# Editing an antibody Fv against an IS200-family transposase

The starting design is an antibody Fv set against a helix of an IS200-family transposase from Gammaproteobacteria. All structures and binding outcomes here are computed, not measured.

Target sequence: MSLKIEGSLPSFENSFHFHAIAKYRSKVFSPEIAERTEALLFEKSKELGWTIVEFAADEDHIHFLIKSDSEPSQIAHRLFGYSSFALRKEFPELKELNKNQFWASEQCNCISNKSHYDNTVAYIKRHQKV

Starting Fv: VH: EVQLVQSGAEVKKPGESLRISCKGSGYDFTNYFISWVRQMPGKGLEWMGRIYPGYSYINYSPSFQGHVTLSADKSISTAYLQWSSLKASDTAIYYCARGGTFMALGFASWGQGTLVTVSS VL: DIQMTQSPSSLSASVGDRVTITCRASQSIISLLNWYQQKPGKAPKLLIYAADSLESGVPSRFSGRLSGTDFTLTISSLQPEDFATYYCQQSYPIPRTFGQGTKVEIK

Co-folded model of the target and the binder:
């Protein structure tokens, strides 16, 4: 799936707000799977020298704010590719639901200024319920 | 400000039931795991289990499975740890704890602890 | 279950000393290892999460490192308020497990 990018580069403080939706909007994010998704994204980001500032998940999608000096398409490729593979390997029920890919929709909002950054942090911290 | 406030110390006899509480404030109670951690006198920390109040999703450590029950009341932002039949070996301090901004990562907020003394 | 083997069980040190505490996981936990400080009569306090990330408000003399399944907590210059018991804890699989603790005592 192509990444949809909003806003202009360079972003404020190399900051990007990512939003990803599970294929067919499947309600796949149990607390355990959300926790594992968070861990996988954090670990891969640390490996690549990137900093996830905030993360949240609900039933069918995730949001996170990340600082990275890479292009948004590379960030998405590395993080969503890795998490899709790892989650489907670790949770057979996810593999049966989406055999070829996990993420159906991926969006990136390039952070434009400090106000946008602060609003994004607050938004993600206010975790949405199903 | 995230705060976890636990119920007061308890003195009980073996075989009695007990429920202790952990009230969360300053955050959305339903969107974070609350873990329970036991510390026996002079000993280290032991993870007992956790509850995600939004779904009543619970995991127990095998060492505590069947001995304790975790529950929560979302309407008053309170998690509970319960025994149906206490043993003398349940004498310990019990902490509730919540992670920071990442659910998979460390316990950034802790309750003050509840001392439970079980003696004949 | 993942066993966390923490060493040493205790150590004596002087103010200003460099202190290193180690923790070994019985199998891979990626980088999902946390360090806590606990003083008598108090709840544990998170120092480091994800092996090497410093928790907000924690002094920079604390640092963490990992190599494979070996994790270290270092206090670069021990201060009087650092005499406490330290625990590692893995947060990768359920159940979460703690090391047995390291008591850091004044020499």

Numbering is sequential along each chain. Binder residues carry VH or VL, and unlabelled residues are the target's.

In CDR-H3, VH F102 lies against E38, F42, I52 and F55, and the backbone of VH F102, M103 and A104 hydrogen-bonds to E38. VH F33, Y52, Y55 and Y57 surround P31. VH L105, VL Y49 and VL A50 cover F42. Salt bridges join VH R50 and VL R96 to E35, and VL D52 to K46.

## VH F33M + VH F102Y

This pair is expected to hurt badly, and the design has no reliable placement. VH F33 loses the ring that covers P31, while VH F102 gains a hydroxyl among largely nonpolar neighbours. Burying that hydroxyl may be costly, but either edit could be responsible.

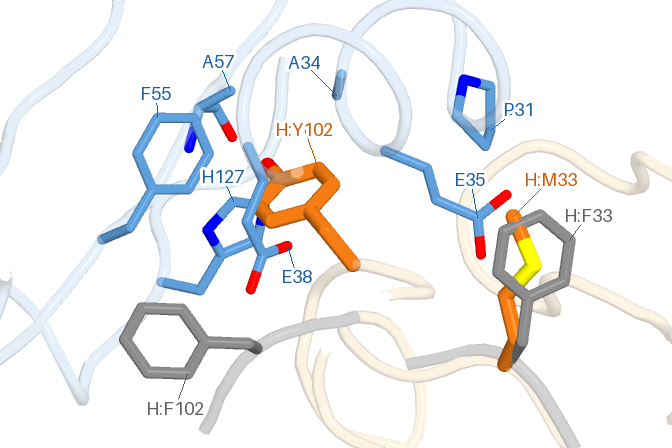
VH F33M + VH F102Y overlaid on the earlier pose near P31, E38 and F55, with old side chains gray, new ones orange and target residues blue. The close-ups each come from a single predicted structure, whose polar contacts are dashed; the text counts only contacts that most of the models share.

## VH Y52D + VL S53I + VL Y92F

The predicted effect is strongly negative, with no dependable pose. VH Y52D replaces a ring against P31 with a charge, plausibly the harshest change. VL S53 only grazes F42 and K46 before editing, and VL Y92F keeps the ring that meets R36.

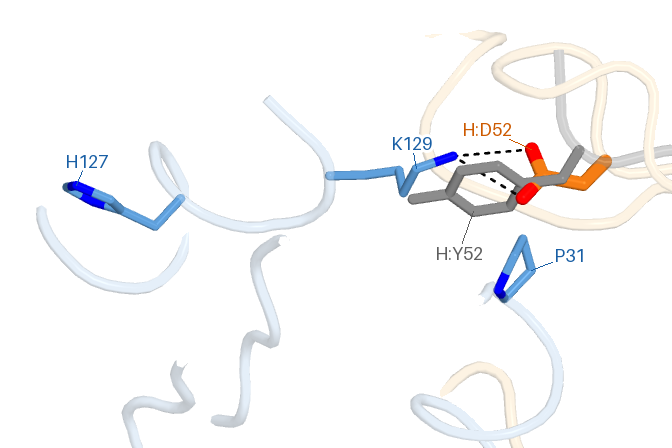
VH Y52D near P31, H127 and K129.

## VH L105E + VL A50I + VL Y92M

These edits are also expected to hurt greatly, leaving the binding geometry uncertain. VH L105 and VL A50 originally touch F42, and VL Y92 touches R36. A glutamate probably suits the nonpolar face of F42 poorly, though its effect is not isolated.

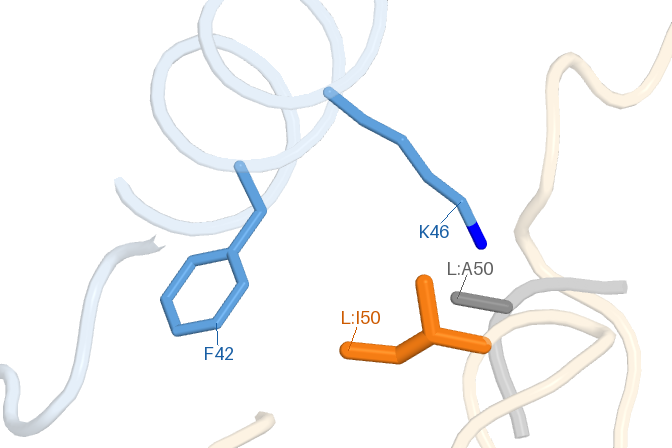
VL A50I beside F42 and K46.

## VH F33R

For VH F33R the predicted effect is negative. The phenylalanine rests against P31, whereas the arginine design finds no convincing pose. Despite nearby E32 and E35, this spot seems better served by a nonpolar side chain than a positive charge.

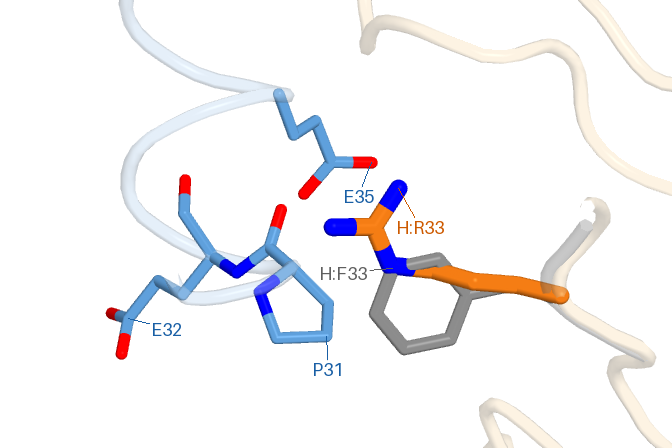
VH F33R overlaid on the earlier pose near P31, E32 and E35.

## VH N31S

VH N31S is expected to make little difference. The asparagine contacts H127, while the shorter serine just brushes Q128 and K129. This peripheral contact appears dispensable, and the starting design remains the best design so far.

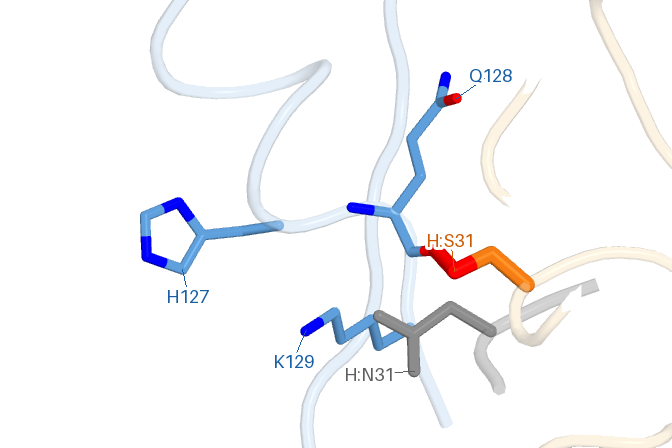
VH N31S near H127, Q128 and K129.

## VL L32W

VL L32W has a large negative predicted effect. Leucine fits against A39, but with tryptophan the Fv cannot be placed reliably. The indole is probably too bulky for a position so close to the helix.

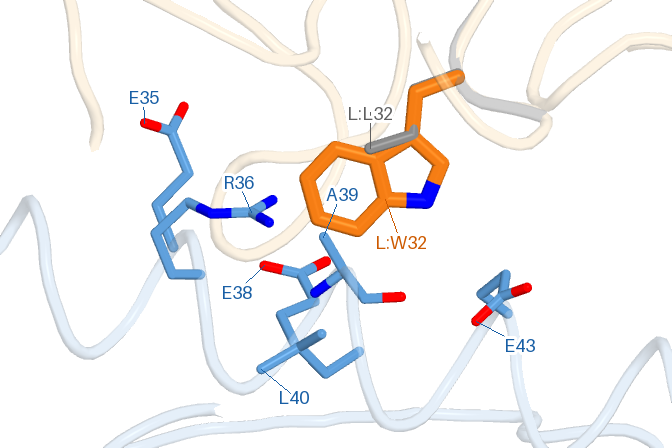
VL L32W overlaid on the earlier pose near R36, A39 and E43.

## VH F102P + VL A50K + VL S53H

Together these are expected to hurt severely, and no trustworthy pose emerges. Proline removes the VH F102 ring from its nonpolar patch and the backbone NH available to E38. VL A50K puts a charge near F42 and K46, where VL S53H also adds bulk. Their shares cannot be separated.

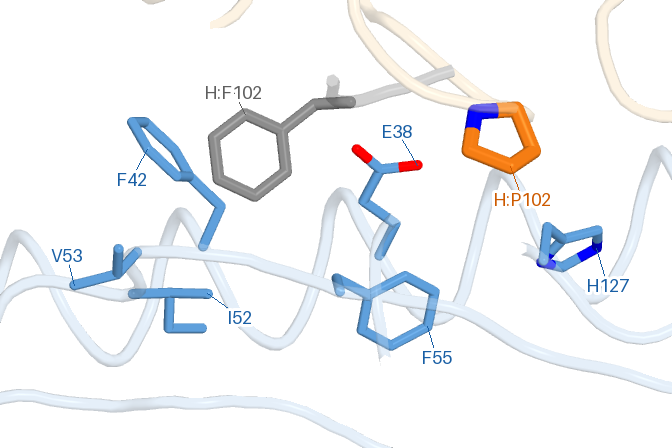
VH F102P overlaid on the earlier pose near E38, F42, I52 and F55.

## VH Y55K

VH Y55K is expected to help, and this becomes the best design so far. The tyrosine touches P31. Lysine keeps that contact, reaches V130 and forms a salt bridge with E59, while VH M103 gains contact with E35. The likely advantage is a hydrocarbon stem that still covers proline, with a charged tip that can reach an acid.

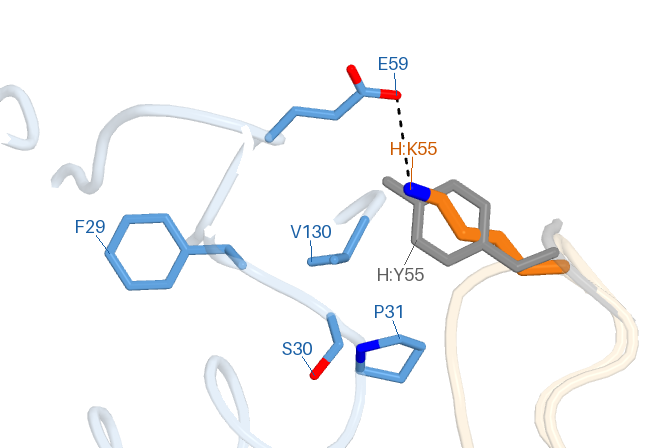
VH Y55K near P31, E59 and V130.

## VL L33F + VL Y92Q

The predicted effect is positive, and both edits carry forward. Where VL Y92 leans on R36, glutamine hydrogen-bonds to E35 and R36 and touches A39. An amide can both donate and accept, which may suit these opposite charges. VL position 33 stays off the target, but could act by reshaping CDR-L1. The gain comes despite VH N31 losing contact with Q128, and VH F33 and A104 with E35.

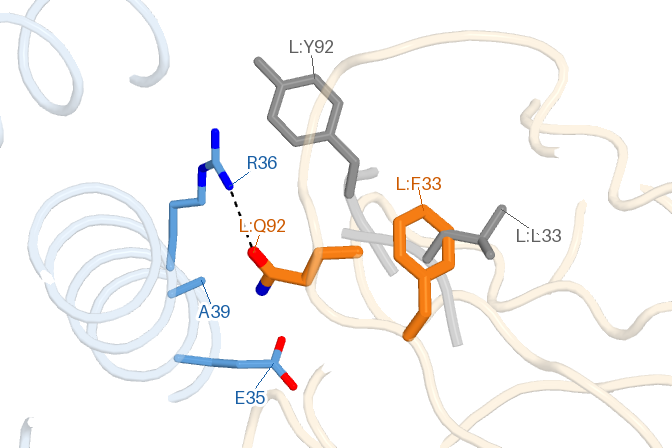
VL L33F + VL Y92Q, with E35, R36 and A39.

## VH N31G + VL I29V

The predicted effect is roughly neutral, so neither edit is kept here. VH N31 now contacts K129, and glycine only skims Q128. VL position 29 has no lasting target contact with either side chain. VH A104 regains E35, without evident benefit.

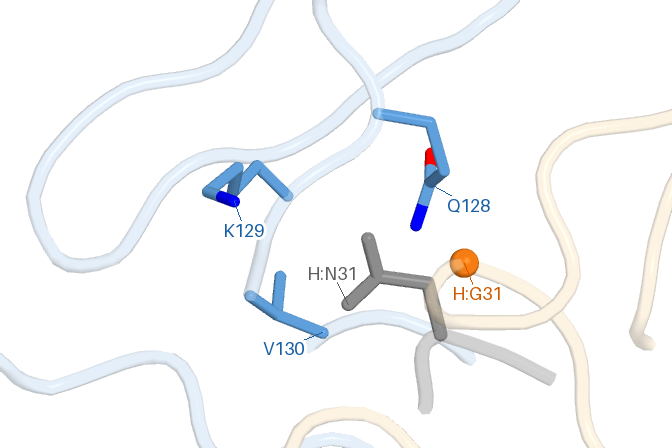
VH N31G near Q128, K129 and V130.

## VH M103I + VH A104G + VL A51L

This design is expected to hurt considerably. VH I103 keeps the backbone bond to E38 but loses methionine's contacts with A34 and E35. VH G104 gives up both the E38 bond and the A39 contact. VL position 51 remains off the target, though its neighbour VL A50 loses F42. A looser CDR-H3 fit is a plausible cause.

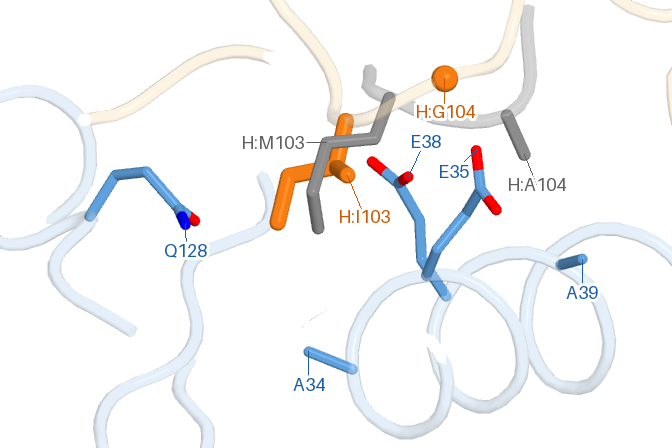
VH M103I + VH A104G near A34, E35, E38 and A39.

## VH A104R + VL I30H

Here the predicted effect is sharply negative. VH A104 bonds to E38 through its backbone and touches A39, whereas arginine only grazes E35, E38 and Q128. VL H30 has faint contact with R36 and E43, where isoleucine rests against E43. CDR-H3 contacts rearrange: VH F102 loses E38 and F55, VH M103 trades A34 for F42, and VH L105 picks up E35. Arginine may not fit alanine's space.

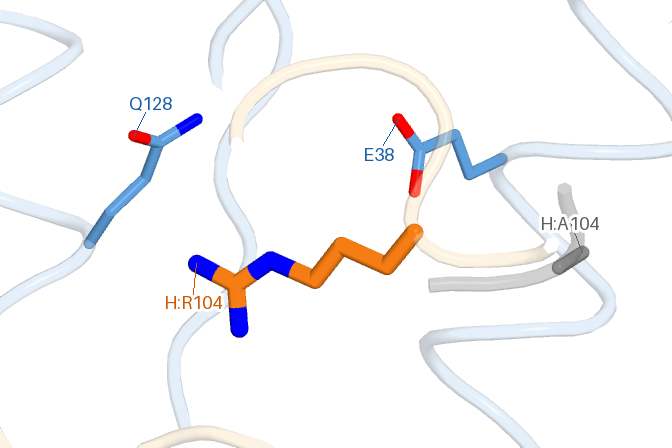
VH A104R near E38 and Q128, with the old binder overlaid on the new pose.

## VL I29V + VL A50W + VL Q92Y

These edits are expected to help, giving a new best design so far. VL A50 touches only F42. Tryptophan spreads over F42, S45, K46, T51 and I52 and hydrogen-bonds to the F42 backbone, while its own backbone bonds to K46. The restored VL Y92 trades glutamine's hydrogen bonds for packing along E35, R36 and A39. VL V29 stays off the target. Elsewhere, VL S31 gains K46 and VH M103 gains P31. The broad indole contact is the likeliest contributor, though it is not tested alone.

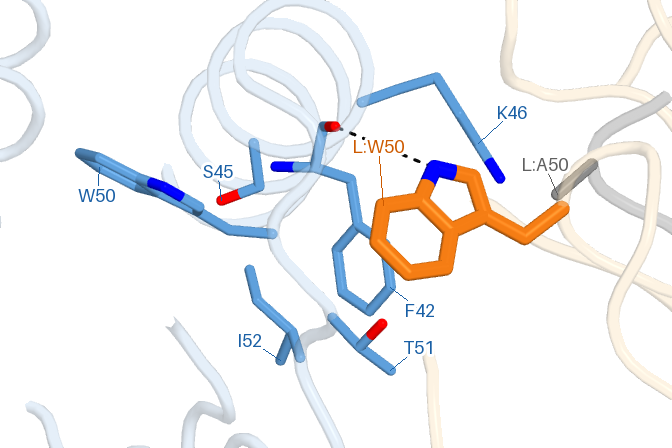
VL A50W near F42, S45, K46, T51 and I52.

## VH F33L

VH F33L is expected to leave binding about unchanged and is not adopted. Leucine loses the P31 contact, VH Y57 its hydrogen bond to E32, and VH A104 its contact with A39. A new bond from VH Y52 to the V130 backbone may compensate. In this background, the ring appears optional.

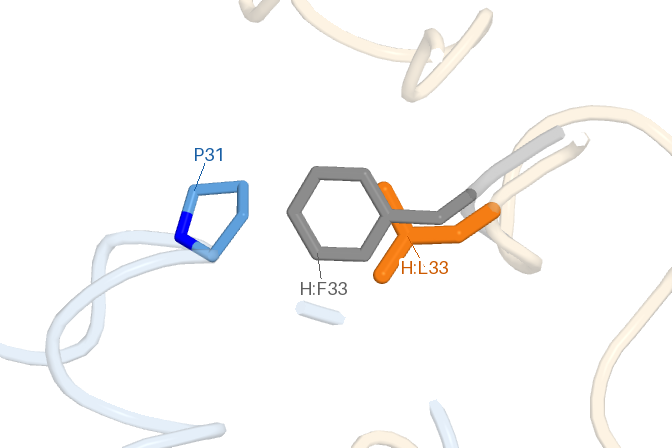
VH F33L near P31.

## VH R50V + VH Y52T + VL Y92W

The combination is expected to hurt heavily, with no credible pose. It removes the VH R50 salt bridge to E35 and the VH Y52 ring against P31 and V130. It also enlarges VL Y92 beside E35, R36 and A39. Any of these could matter.

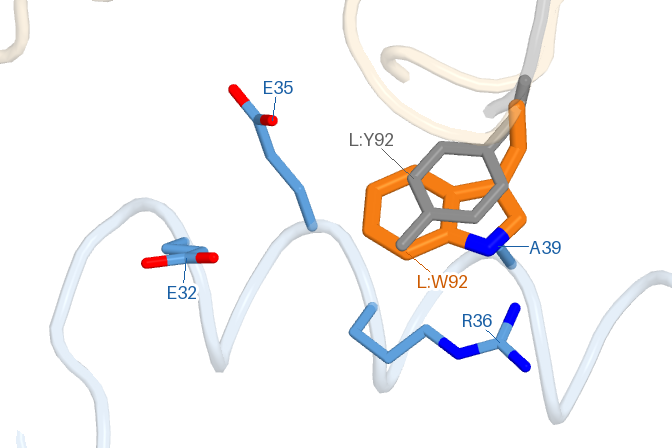
VL Y92W near E32, E35, R36 and A39.

## VH A104R + VL W50Y

A large negative effect is predicted, and the Fv shifts. Arginine again forfeits the VH A104 bond to E38 and contact with A39. VL Y50 retains contact with F42 and its backbone bond to K46, but loses tryptophan's wider reach and bond to F42. VH F102 leaves E38 and V53, and VH K55 leaves P31. New contacts, including a VL S31 bond to E43, evidently fail to compensate.

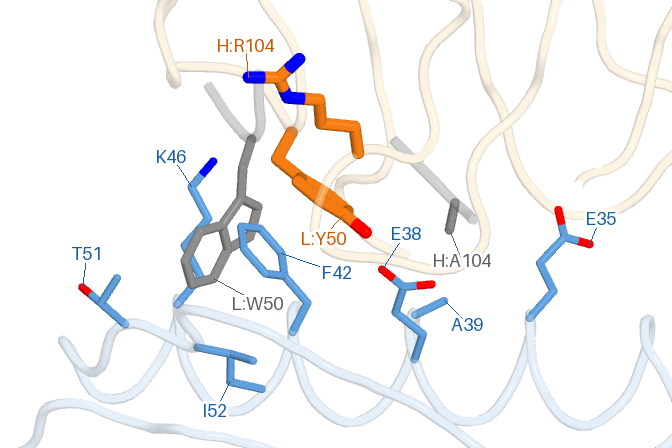
VH A104R + VL W50Y near E38, A39, F42 and K46.

## VH F33L + VL L32V + VL R96N

This set is expected to hurt substantially, and the pose moves. The edited positions all lose touch with the target: VH F33 with P31, VL L32 with A39 and E43, and VL R96 with E35, by now only a faint contact. VH Y57 also leaves E32, and VH F102 leaves F42, although VL I30 gains E43 and VL W50 gains A39. Since VH F33L alone is neutral, the VL edits or their combination with it probably cause the loss.

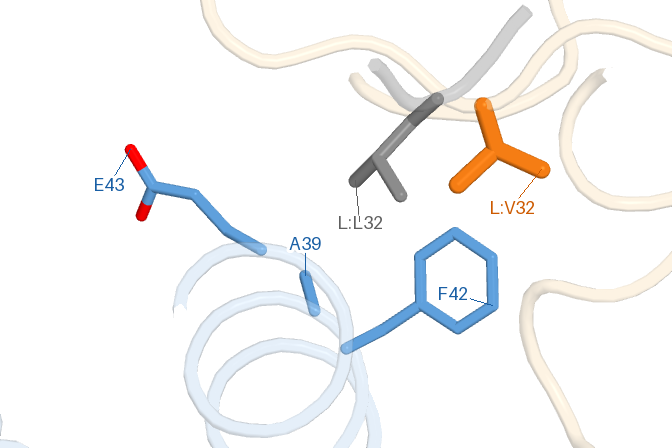
VL L32V near A39, F42 and E43.

## The final design

The best design overall carries VH Y55K + VL I29V + VL L33F + VL A50W, with VL position 92 back at tyrosine. It is predicted to bind far better than the start, with a confidently modelled interface.

Final Fv: VH: EVQLVQSGAEVKKPGESLRISCKGSGYDFTNYFISWVRQMPGKGLEWMGRIYPGKSYINYSPSFQGHVTLSADKSISTAYLQWSSLKASDTAIYYCARGGTFMALGFASWGQGTLVTVSS VL: DIQMTQSPSSLSASVGDRVTITCRASQSVISLFNWYQQKPGKAPKLLIYWADSLESGVPSRFSGRLSGTDFTLTISSLQPEDFATYYCQQSYPIPRTFGQGTKVEIK

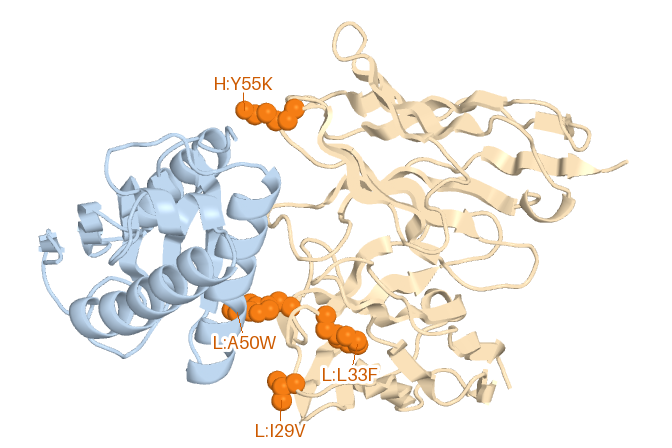
The final complex, with the target pale blue, the binder pale orange and side chains that differ from the start as orange spheres.

## What this target wants

The predictions favor broad nonpolar coverage around F42, from phenylalanine at VH 102, leucine at VH 105 and tryptophan at VL 50. They also favor methionine at VH 103 and a small alanine at VH 104, with their backbone bonded to E38. Leucine suits VL 32 beside A39, and both tyrosine and glutamine appear at VL 92 in improved designs.

Around P31, the favored design keeps tyrosines at VH 52 and 57, a nonpolar residue at VH 33 and lysine at VH 55, although that lysine's salt bridge to E59 is absent from the final model. VH R50 pairs with E35, and VL D52 with K46. VH 31 tolerates smaller residues.

The clearest edits to avoid are VL L32W and VH F33R, each expected to hurt on its own. Arginine at VH 104 and loss of the VH Y52 ring are also disfavored, though only in combination with other edits.